The surface this nanobody covers is a stretch of β-strands, with neighbouring loops and a short piece of helix, on an AprI/Inh family metalloprotease inhibitor from Pseudomonas. Nothing here is measured: the structures and the outcomes are all computed predictions.

Target sequence: MASSLLLPSRESLAGQWQLSVNDGSAQICVLELCVQAPTLAGDLQCAARLLGQQPGSWEPTPDGLWLFDQEGNGLVHLNRQGTRYTASGKRGELTFSRDVRD

Starting binder: EVQLLESGGGEVQPGGSLRLSCAASGFTLGDYFMSWYRQAPGKQREWVSTILPSGYTQYAESVKGRFTISRDNAKNTLYLQMSSLRAEDTAVYYCAKHEPYENELGYVGLTPKYWGQGTLVTVKP

Modelled complex:
């Protein structure tokens, strides 16, 4: 049962997103969240360097977003922080966000 | 205690169908990532399919379009409907419950930890 947070639609989240870690590097991985066959596209090798494994797909939850590998495992659940999604890791905070181009 | 019991395996001709079941006890199945894996003789166990608490489903490329994972939360049971079976689908099929797993970079994901004893599916050559 969903809490007071609404589950965002896959369509509303689809498009280009940026994955980064706040470890002093300037590396930003540009990924695309696809609606059809909900797969990830974009710079998956870059994402693999930040995540430790190459992500293959994604799924929204009421409080965040799952990234999955290609072998049935959940790699990380990113917590919803306003318009961004974050997770803590050993190298610092992993952030998944959209470009603020309004 | 977590228990998983697979059933529904058997012999089938190529092109045939089978439905596997996995009765779960000790936890609410719908709250967890649940998966099917299989292991053919002499091979490593391989992932087949996963269903998430949201109902989202994922499939290995080798079974996509032929297998369907589903569940009945009222019966606390996971299913795998297999169609268009081929000789290479012959394997022991396992149901698995995922649990939290922290990788070497500190991210907490989910990976299979509890397994059933398996049910044998044989597709005649």

Residues are numbered sequentially along each chain, not by an antibody scheme. At the start, the binder's Phe33 in CDR1 rests on target Trp66 and Phe68, its CDR2 gathers around target Glu59, and its framework Trp47 lies against the target loop from Gln70 to Gly72. CDR3 reaches from target Asn73 and Gly74 across to Leu51 and Lys90.

Problem: Does Gly109Ile weaken or strengthen the binder's predicted association with the target?

Solution: It weakens it greatly. Gly109 in CDR3 only grazes target Trp66, Gly74, Leu75 and Val76, and with isoleucine there the binder cannot be placed reliably on the target. The likely reason is that a branched side chain does not fit where the chains pass so close. Glycine stays.

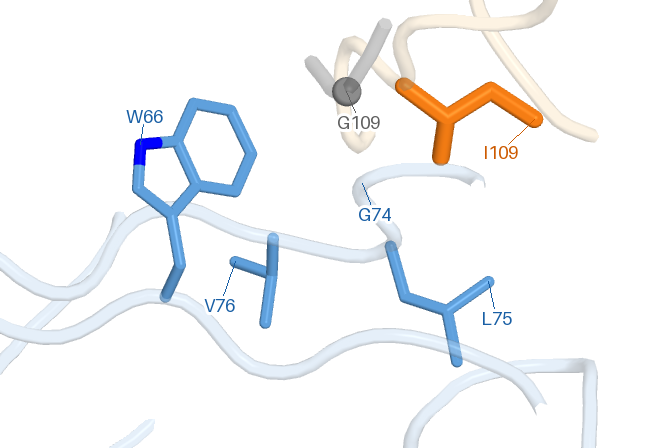
Gly109Ile beside target Trp66, Gly74, Leu75 and Val76, with the old side chain in gray, the new one in orange and target residues in blue. Dashes in these pictures mark polar contacts in a single prediction; a bond that most other predictions lack is treated as absent in the text.

Problem: Tell me whether the Gly109Arg variant gains or loses predicted affinity.

Solution: It loses a great deal. Unlike glycine, arginine hydrogen-bonds to the backbone of target Leu51 and Leu75 and lies against Leu75. Fitting a long, charged side chain here probably costs more than those contacts return, and the starting design remains the running best.

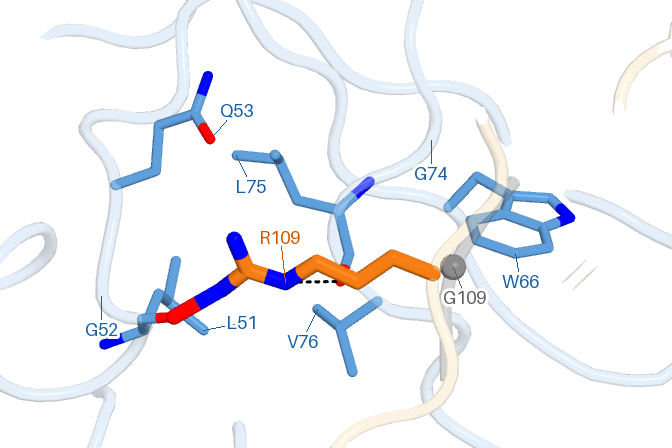
Gly109Arg with target Leu51, Trp66, Leu75 and their neighbours.

Problem: Is the Leu110Ala variant predicted to be a stronger or weaker binder than the running best?

Solution: Neither; it is about on par. This CDR3 position gives up its packing against target Trp66 but keeps its backbone hydrogen bond to target Gly74. Leucine's bulk seems to bring little net benefit, though the replacement is not kept.

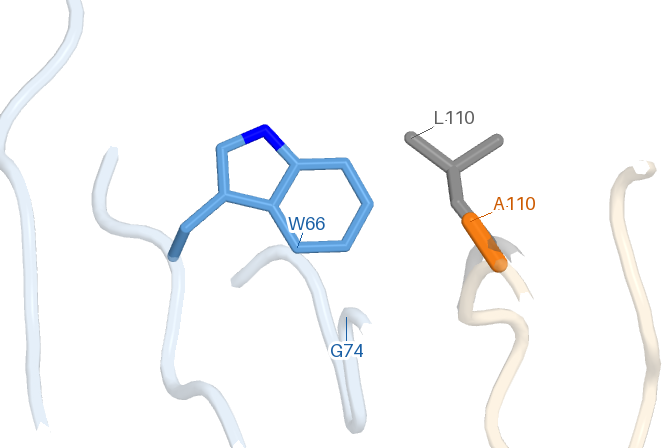
Leu110Ala with target Trp66 and Gly74.

Problem: Is Gly106Glu expected to make this a better binder?

Solution: No, it is much the same. Gly106 in CDR3 skims target Ser88, Gly89 and Lys90, while glutamate settles against the last two. No salt bridge to the lysine appears, which may be why the opposite charge earns nothing. Glycine stays.

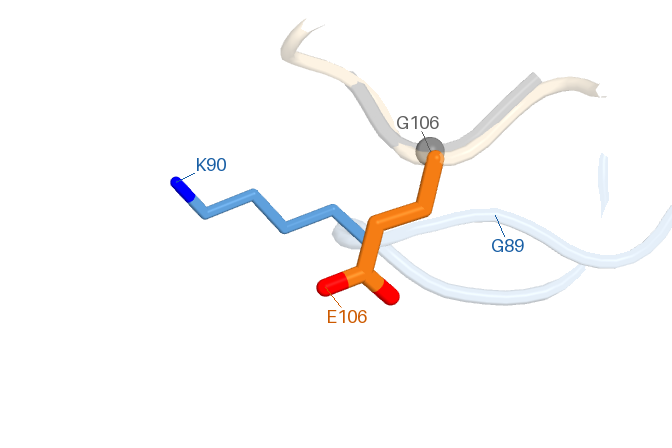
Gly106Glu with target Gly89 and Lys90.

Problem: Is the binder predicted to be worse after Leu110Ser than the running best is?

Solution: No, it is predicted to bind better, and Leu110Ser is carried forward. Serine keeps both the contact with target Trp66 and the backbone bond to target Gly74, so the contacts alone do not explain the gain. Since alanine brings no improvement, the polar hydroxyl may matter as well as the small size.

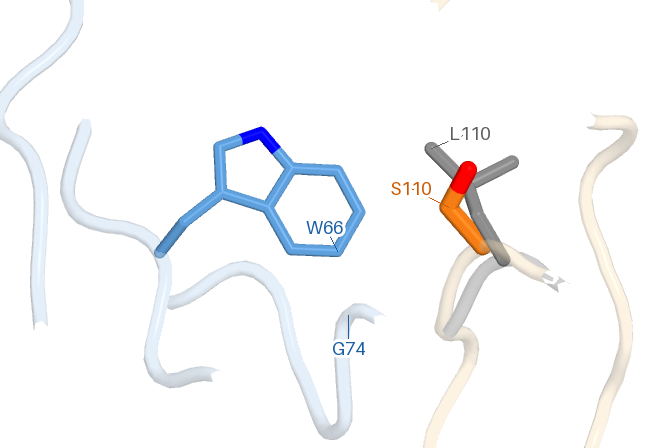
Leu110Ser with target Trp66 and Gly74.

Problem: Does Val108Trp weaken or strengthen the modelled association?

Solution: It does neither. Either residue at this CDR3 position makes a backbone-to-backbone hydrogen bond with target His77, which needs no particular side chain. The large indole finds no new partner, and binder Tyr107 loses contact with target Leu51 at no evident cost. Valine stays.

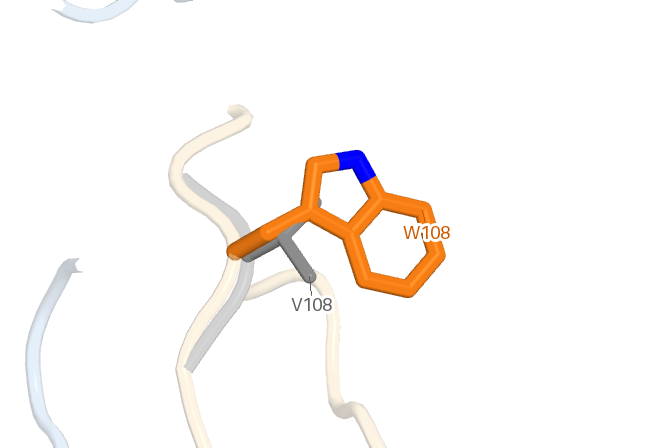
Val108Trp, with no target residue near enough to be drawn.

Problem: Tell me whether the Tyr56Ser variant gains or loses affinity in the prediction.

Solution: It gains, and Tyr56Ser joins the running best. Tyr56 in CDR2 lies against target Leu7 and Glu59, while serine touches only Glu59. Its neighbours, however, gain hydrogen bonds: the backbone of binder Thr57 to target Arg10, and binder Gln58 to target Glu59 and the backbone of target Trp58. Removing the large ring plausibly lets CDR2 settle against these polar groups.

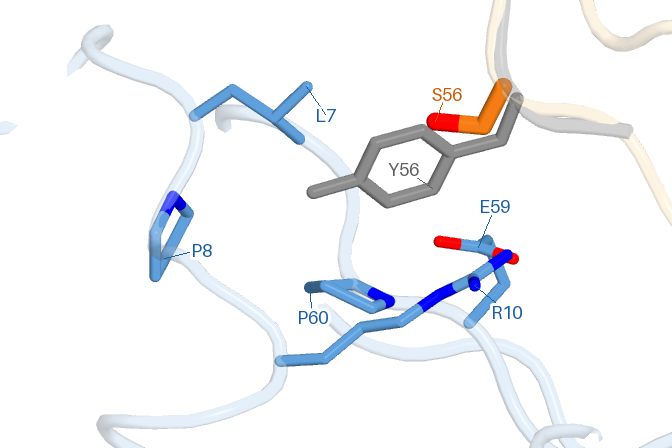
Tyr56Ser with target Leu7, Pro8, Arg10, Glu59 and Pro60.

Problem: Is the Leu105Gln variant computed to bind more strongly or more weakly than the running best?

Solution: Neither; the two are about level. Glutamine loses the leucine's hydrophobic contact with target Leu51 but preserves this CDR3 position's backbone bond to target Lys90. Elsewhere, binder Asn103 gains a hydrogen bond to the backbone of target Leu51, and binder Lys64 parts from target Ala37. The changes may offset one another, and leucine stays.

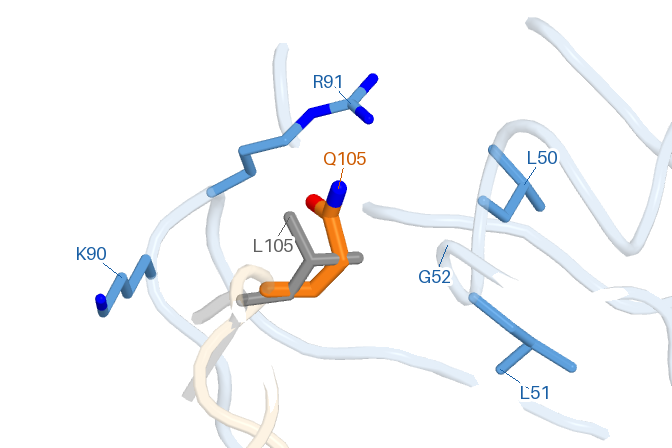
Leu105Gln with target Leu50, Leu51, Gly52, Lys90 and Arg91.

Problem: Does Gly109Ala make this a better binder in the prediction?

Solution: Yes, it does, and it is carried forward. Like glycine, alanine only brushes target Trp66, Gly74 and Leu75, and it no longer touches Val76. Two hydrogen bonds to the target backbone appear elsewhere, from binder Asn103 to Leu75 and from binder Tyr107 to Leu50. Alanine is less flexible than glycine, so it may steady CDR3 while fitting where isoleucine and arginine seem too large.

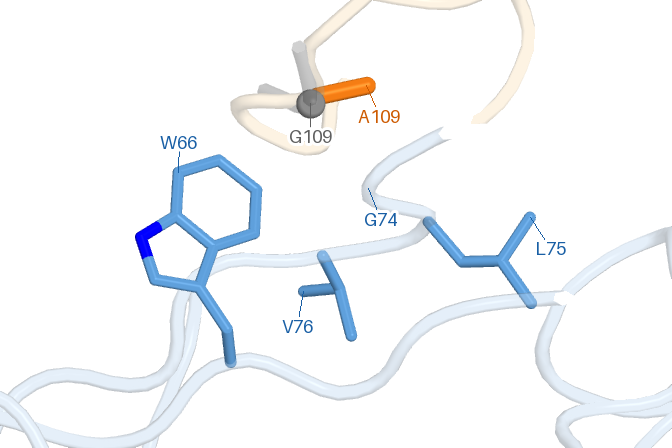
Gly109Ala with target Trp66, Gly74, Leu75 and Val76.

Problem: Is the binder expected to be worse after Tyr107Phe than the running best is?

Solution: No, predicted binding is about the same. Tyr107 in CDR3 sits in a largely nonpolar patch formed by target Leu51, Val76, Ser88, Gly89 and Leu94. Phenylalanine keeps these contacts and adds target Ala87, but loses the hydrogen bond to the backbone of target Leu50. The hydroxyl therefore looks dispensable, although tyrosine stays.

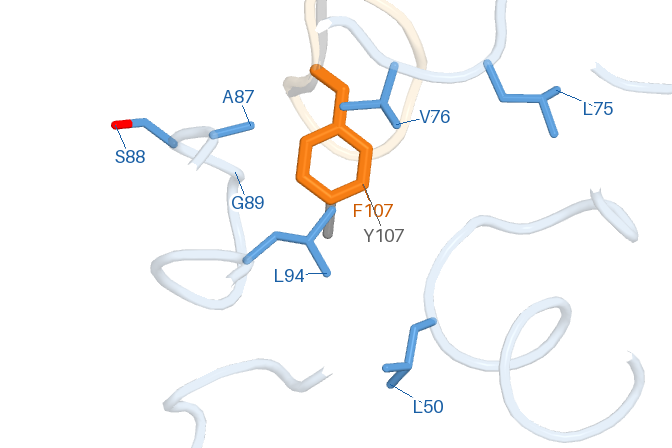
Tyr107Phe with target Leu50, Val76, Ala87, Leu94 and their neighbours.

Problem: Does Ser56His weaken or strengthen the computed association?

Solution: It does neither. In the running best, Ser56 now both touches and hydrogen-bonds to target Glu59, and histidine does the same, while binder Tyr107 loses its bond to target Leu50. Position 56 apparently has room for a polar ring smaller than tyrosine's. Serine stays.

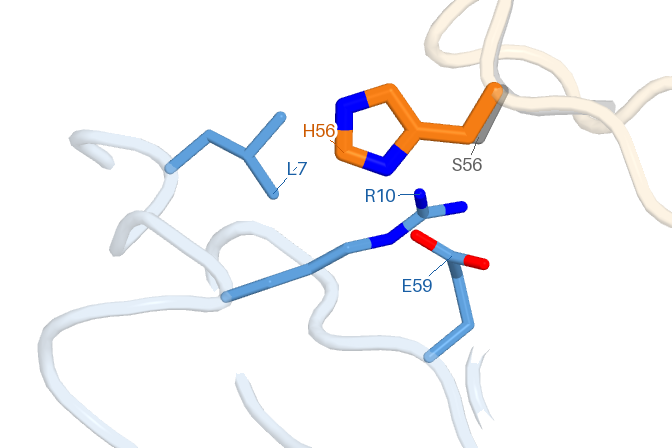
Ser56His with target Leu7, Arg10 and Glu59.

Problem: Tell me whether the Glu104Asp variant is expected to gain or lose affinity.

Solution: Neither; predicted affinity is essentially unchanged. This CDR3 residue bonds to target Lys90 through its own backbone, which probably explains why a shorter acid serves equally well. Binder Gln58 picks up a contact with target Pro38, and binder Tyr107 loses its bond to target Leu50. Glutamate stays.

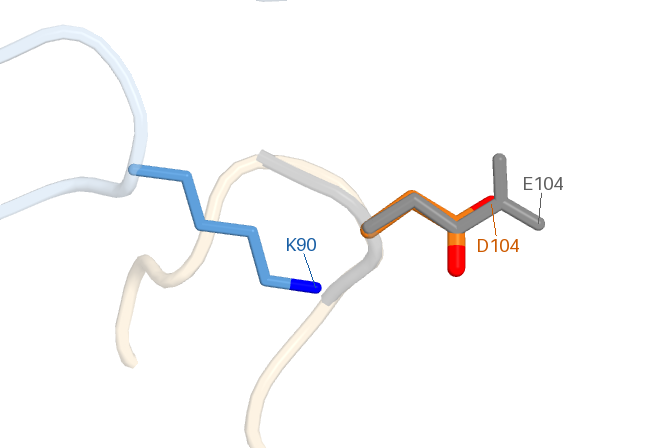
Glu104Asp with target Lys90.

Problem: Is the Tyr107Glu variant predicted to be a stronger or weaker binder than the running best?

Solution: Far weaker. Where tyrosine covers the patch around target Leu51, Val76 and Leu94, glutamate yields no dependable model of the complex, so its contacts cannot be read. Losing the ring and bringing a charge to a nonpolar surface are both likely penalties. Tyrosine stays.

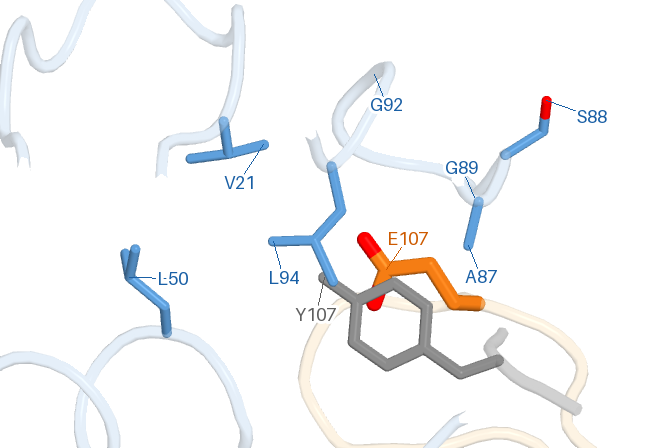
Tyr107Glu with target Val21, Leu50, Ala87, Leu94 and their neighbours.

Problem: Is Val108Met predicted to make this a better binder?

Solution: No, it makes no real difference. Valine in the running best leans on target His77 as well as pairing with its backbone, and methionine keeps only the backbone bond. Binder Tyr107 again loses its bond to target Leu50. As with tryptophan, the main chain seems to be what counts here. Valine stays.

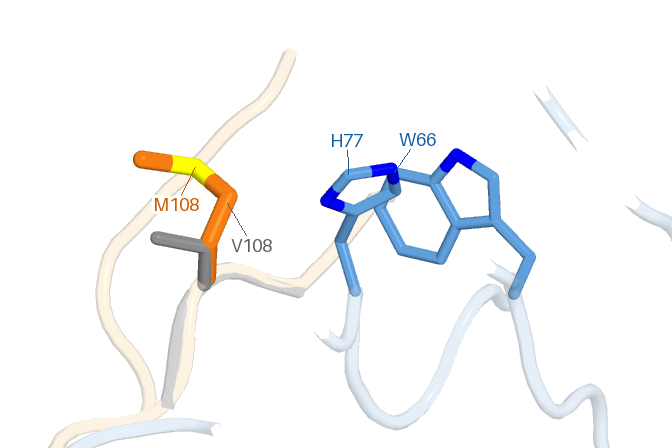
Val108Met with target Trp66 and His77.

Problem: Is the binder worse in the prediction after Ser110Leu than the running best is?

Solution: Yes, it is predicted to bind worse. The restored leucine keeps the contact with target Trp66 and the backbone bond to target Gly74, and also presses against Gly74. Farther away, binder Tyr37 and Gln58 lose their hydrogen bonds to the backbone of target Glu71 and Trp58 respectively, and binder Leu52 leaves target Phe68. The extra bulk may shift how the whole binder sits. Serine stays.

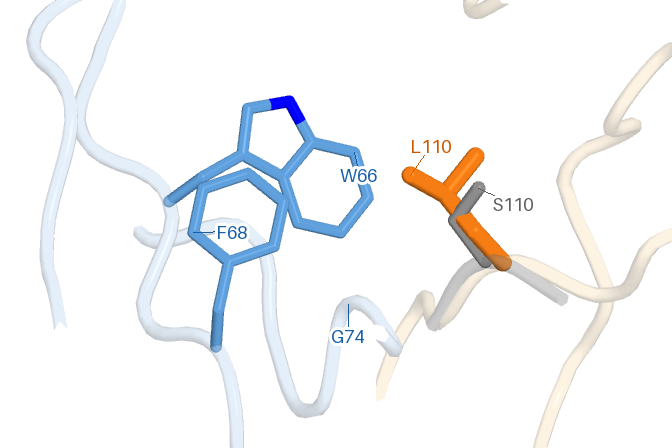
Ser110Leu with target Trp66, Phe68 and Gly74.

Problem: Does Tyr107Gln weaken or strengthen the predicted association?

Solution: It weakens it. Of the tyrosine's broad set of contacts, glutamine retains only the one with target Val76. The loss is milder than with glutamate, suggesting that removing the ring is costly in itself and that a negative charge adds to the cost. Tyrosine stays.

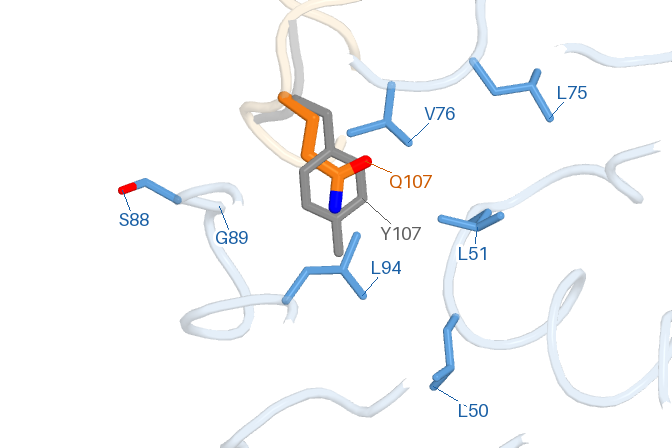
Tyr107Gln with target Leu51, Val76, Ser88, Leu94 and their neighbours.

Problem: Tell me whether the Ala109Tyr variant gains or loses modelled affinity.

Solution: It loses. In place of alanine's light touch, tyrosine hydrogen-bonds to target Gln53 and lies along target Asn73, Gly74 and Leu75. Yet the bonds that arrive with alanine, from binder Asn103 to target Leu75 and binder Tyr107 to target Leu50, both disappear. A large side chain here probably displaces the rest of CDR3, and alanine stays.

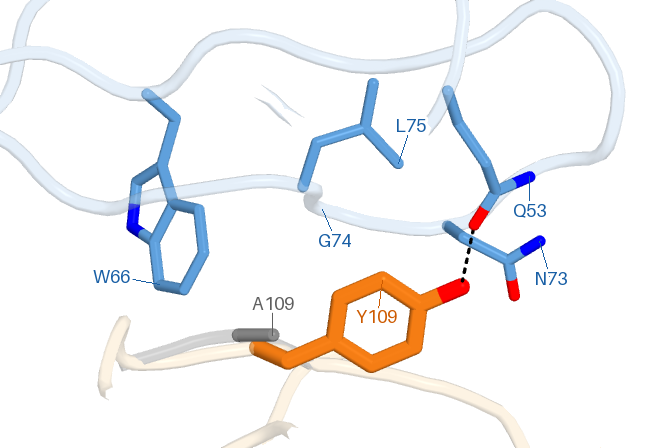
Ala109Tyr with target Gln53, Trp66, Asn73, Gly74 and Leu75.

The best design overall is Tyr56Ser + Gly109Ala + Leu110Ser. It is predicted to bind far better than the start, and its interface is modelled with confidence.

Final binder: EVQLLESGGGEVQPGGSLRLSCAASGFTLGDYFMSWYRQAPGKQREWVSTILPSGSTQYAESVKGRFTISRDNAKNTLYLQMSSLRAEDTAVYYCAKHEPYENELGYVASTPKYWGQGTLVTVKP

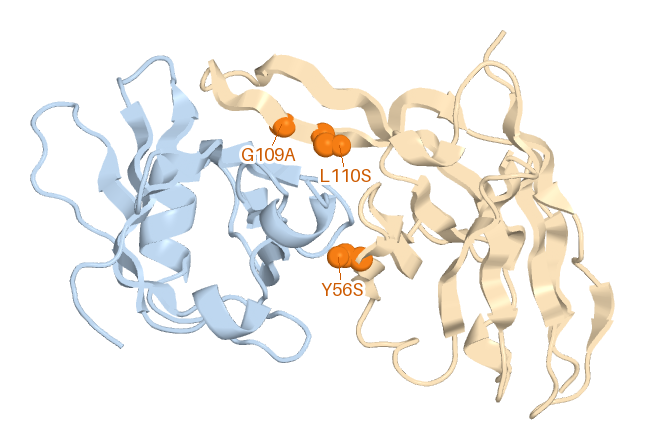
The whole final complex, with the target in pale blue, the binder in pale orange and the side chains of Tyr56Ser + Gly109Ala + Leu110Ser as orange spheres.

What, then, does this target want from a binder? The predictions favor an aromatic ring at binder position 107, either tyrosine or phenylalanine, over target Leu51, Val76 and Leu94. They favor alanine at 109 and serine at 110, where CDR3 passes close to target Trp66 and Gly74, and serine or histidine at 56 facing target Glu59. Binder positions 104, 105 and 108 hold target Lys90 and His77 through their backbones and tolerate the replacements tried, as does 106. Binder Phe33, Trp47 and Leu52 supply further packing, and Tyr37, Gln58, Asn103 and Thr111 supply hydrogen bonds, though no trial tests them.

The predictions disfavor a large side chain at binder position 109, glutamine or especially glutamate at 107, leucine at 110 and tyrosine at 56. Apart from the ring at 107, they give no reward for added bulk at the positions tried, and favor side chains that leave the rest of the binder free to hydrogen-bond with the target's backbone.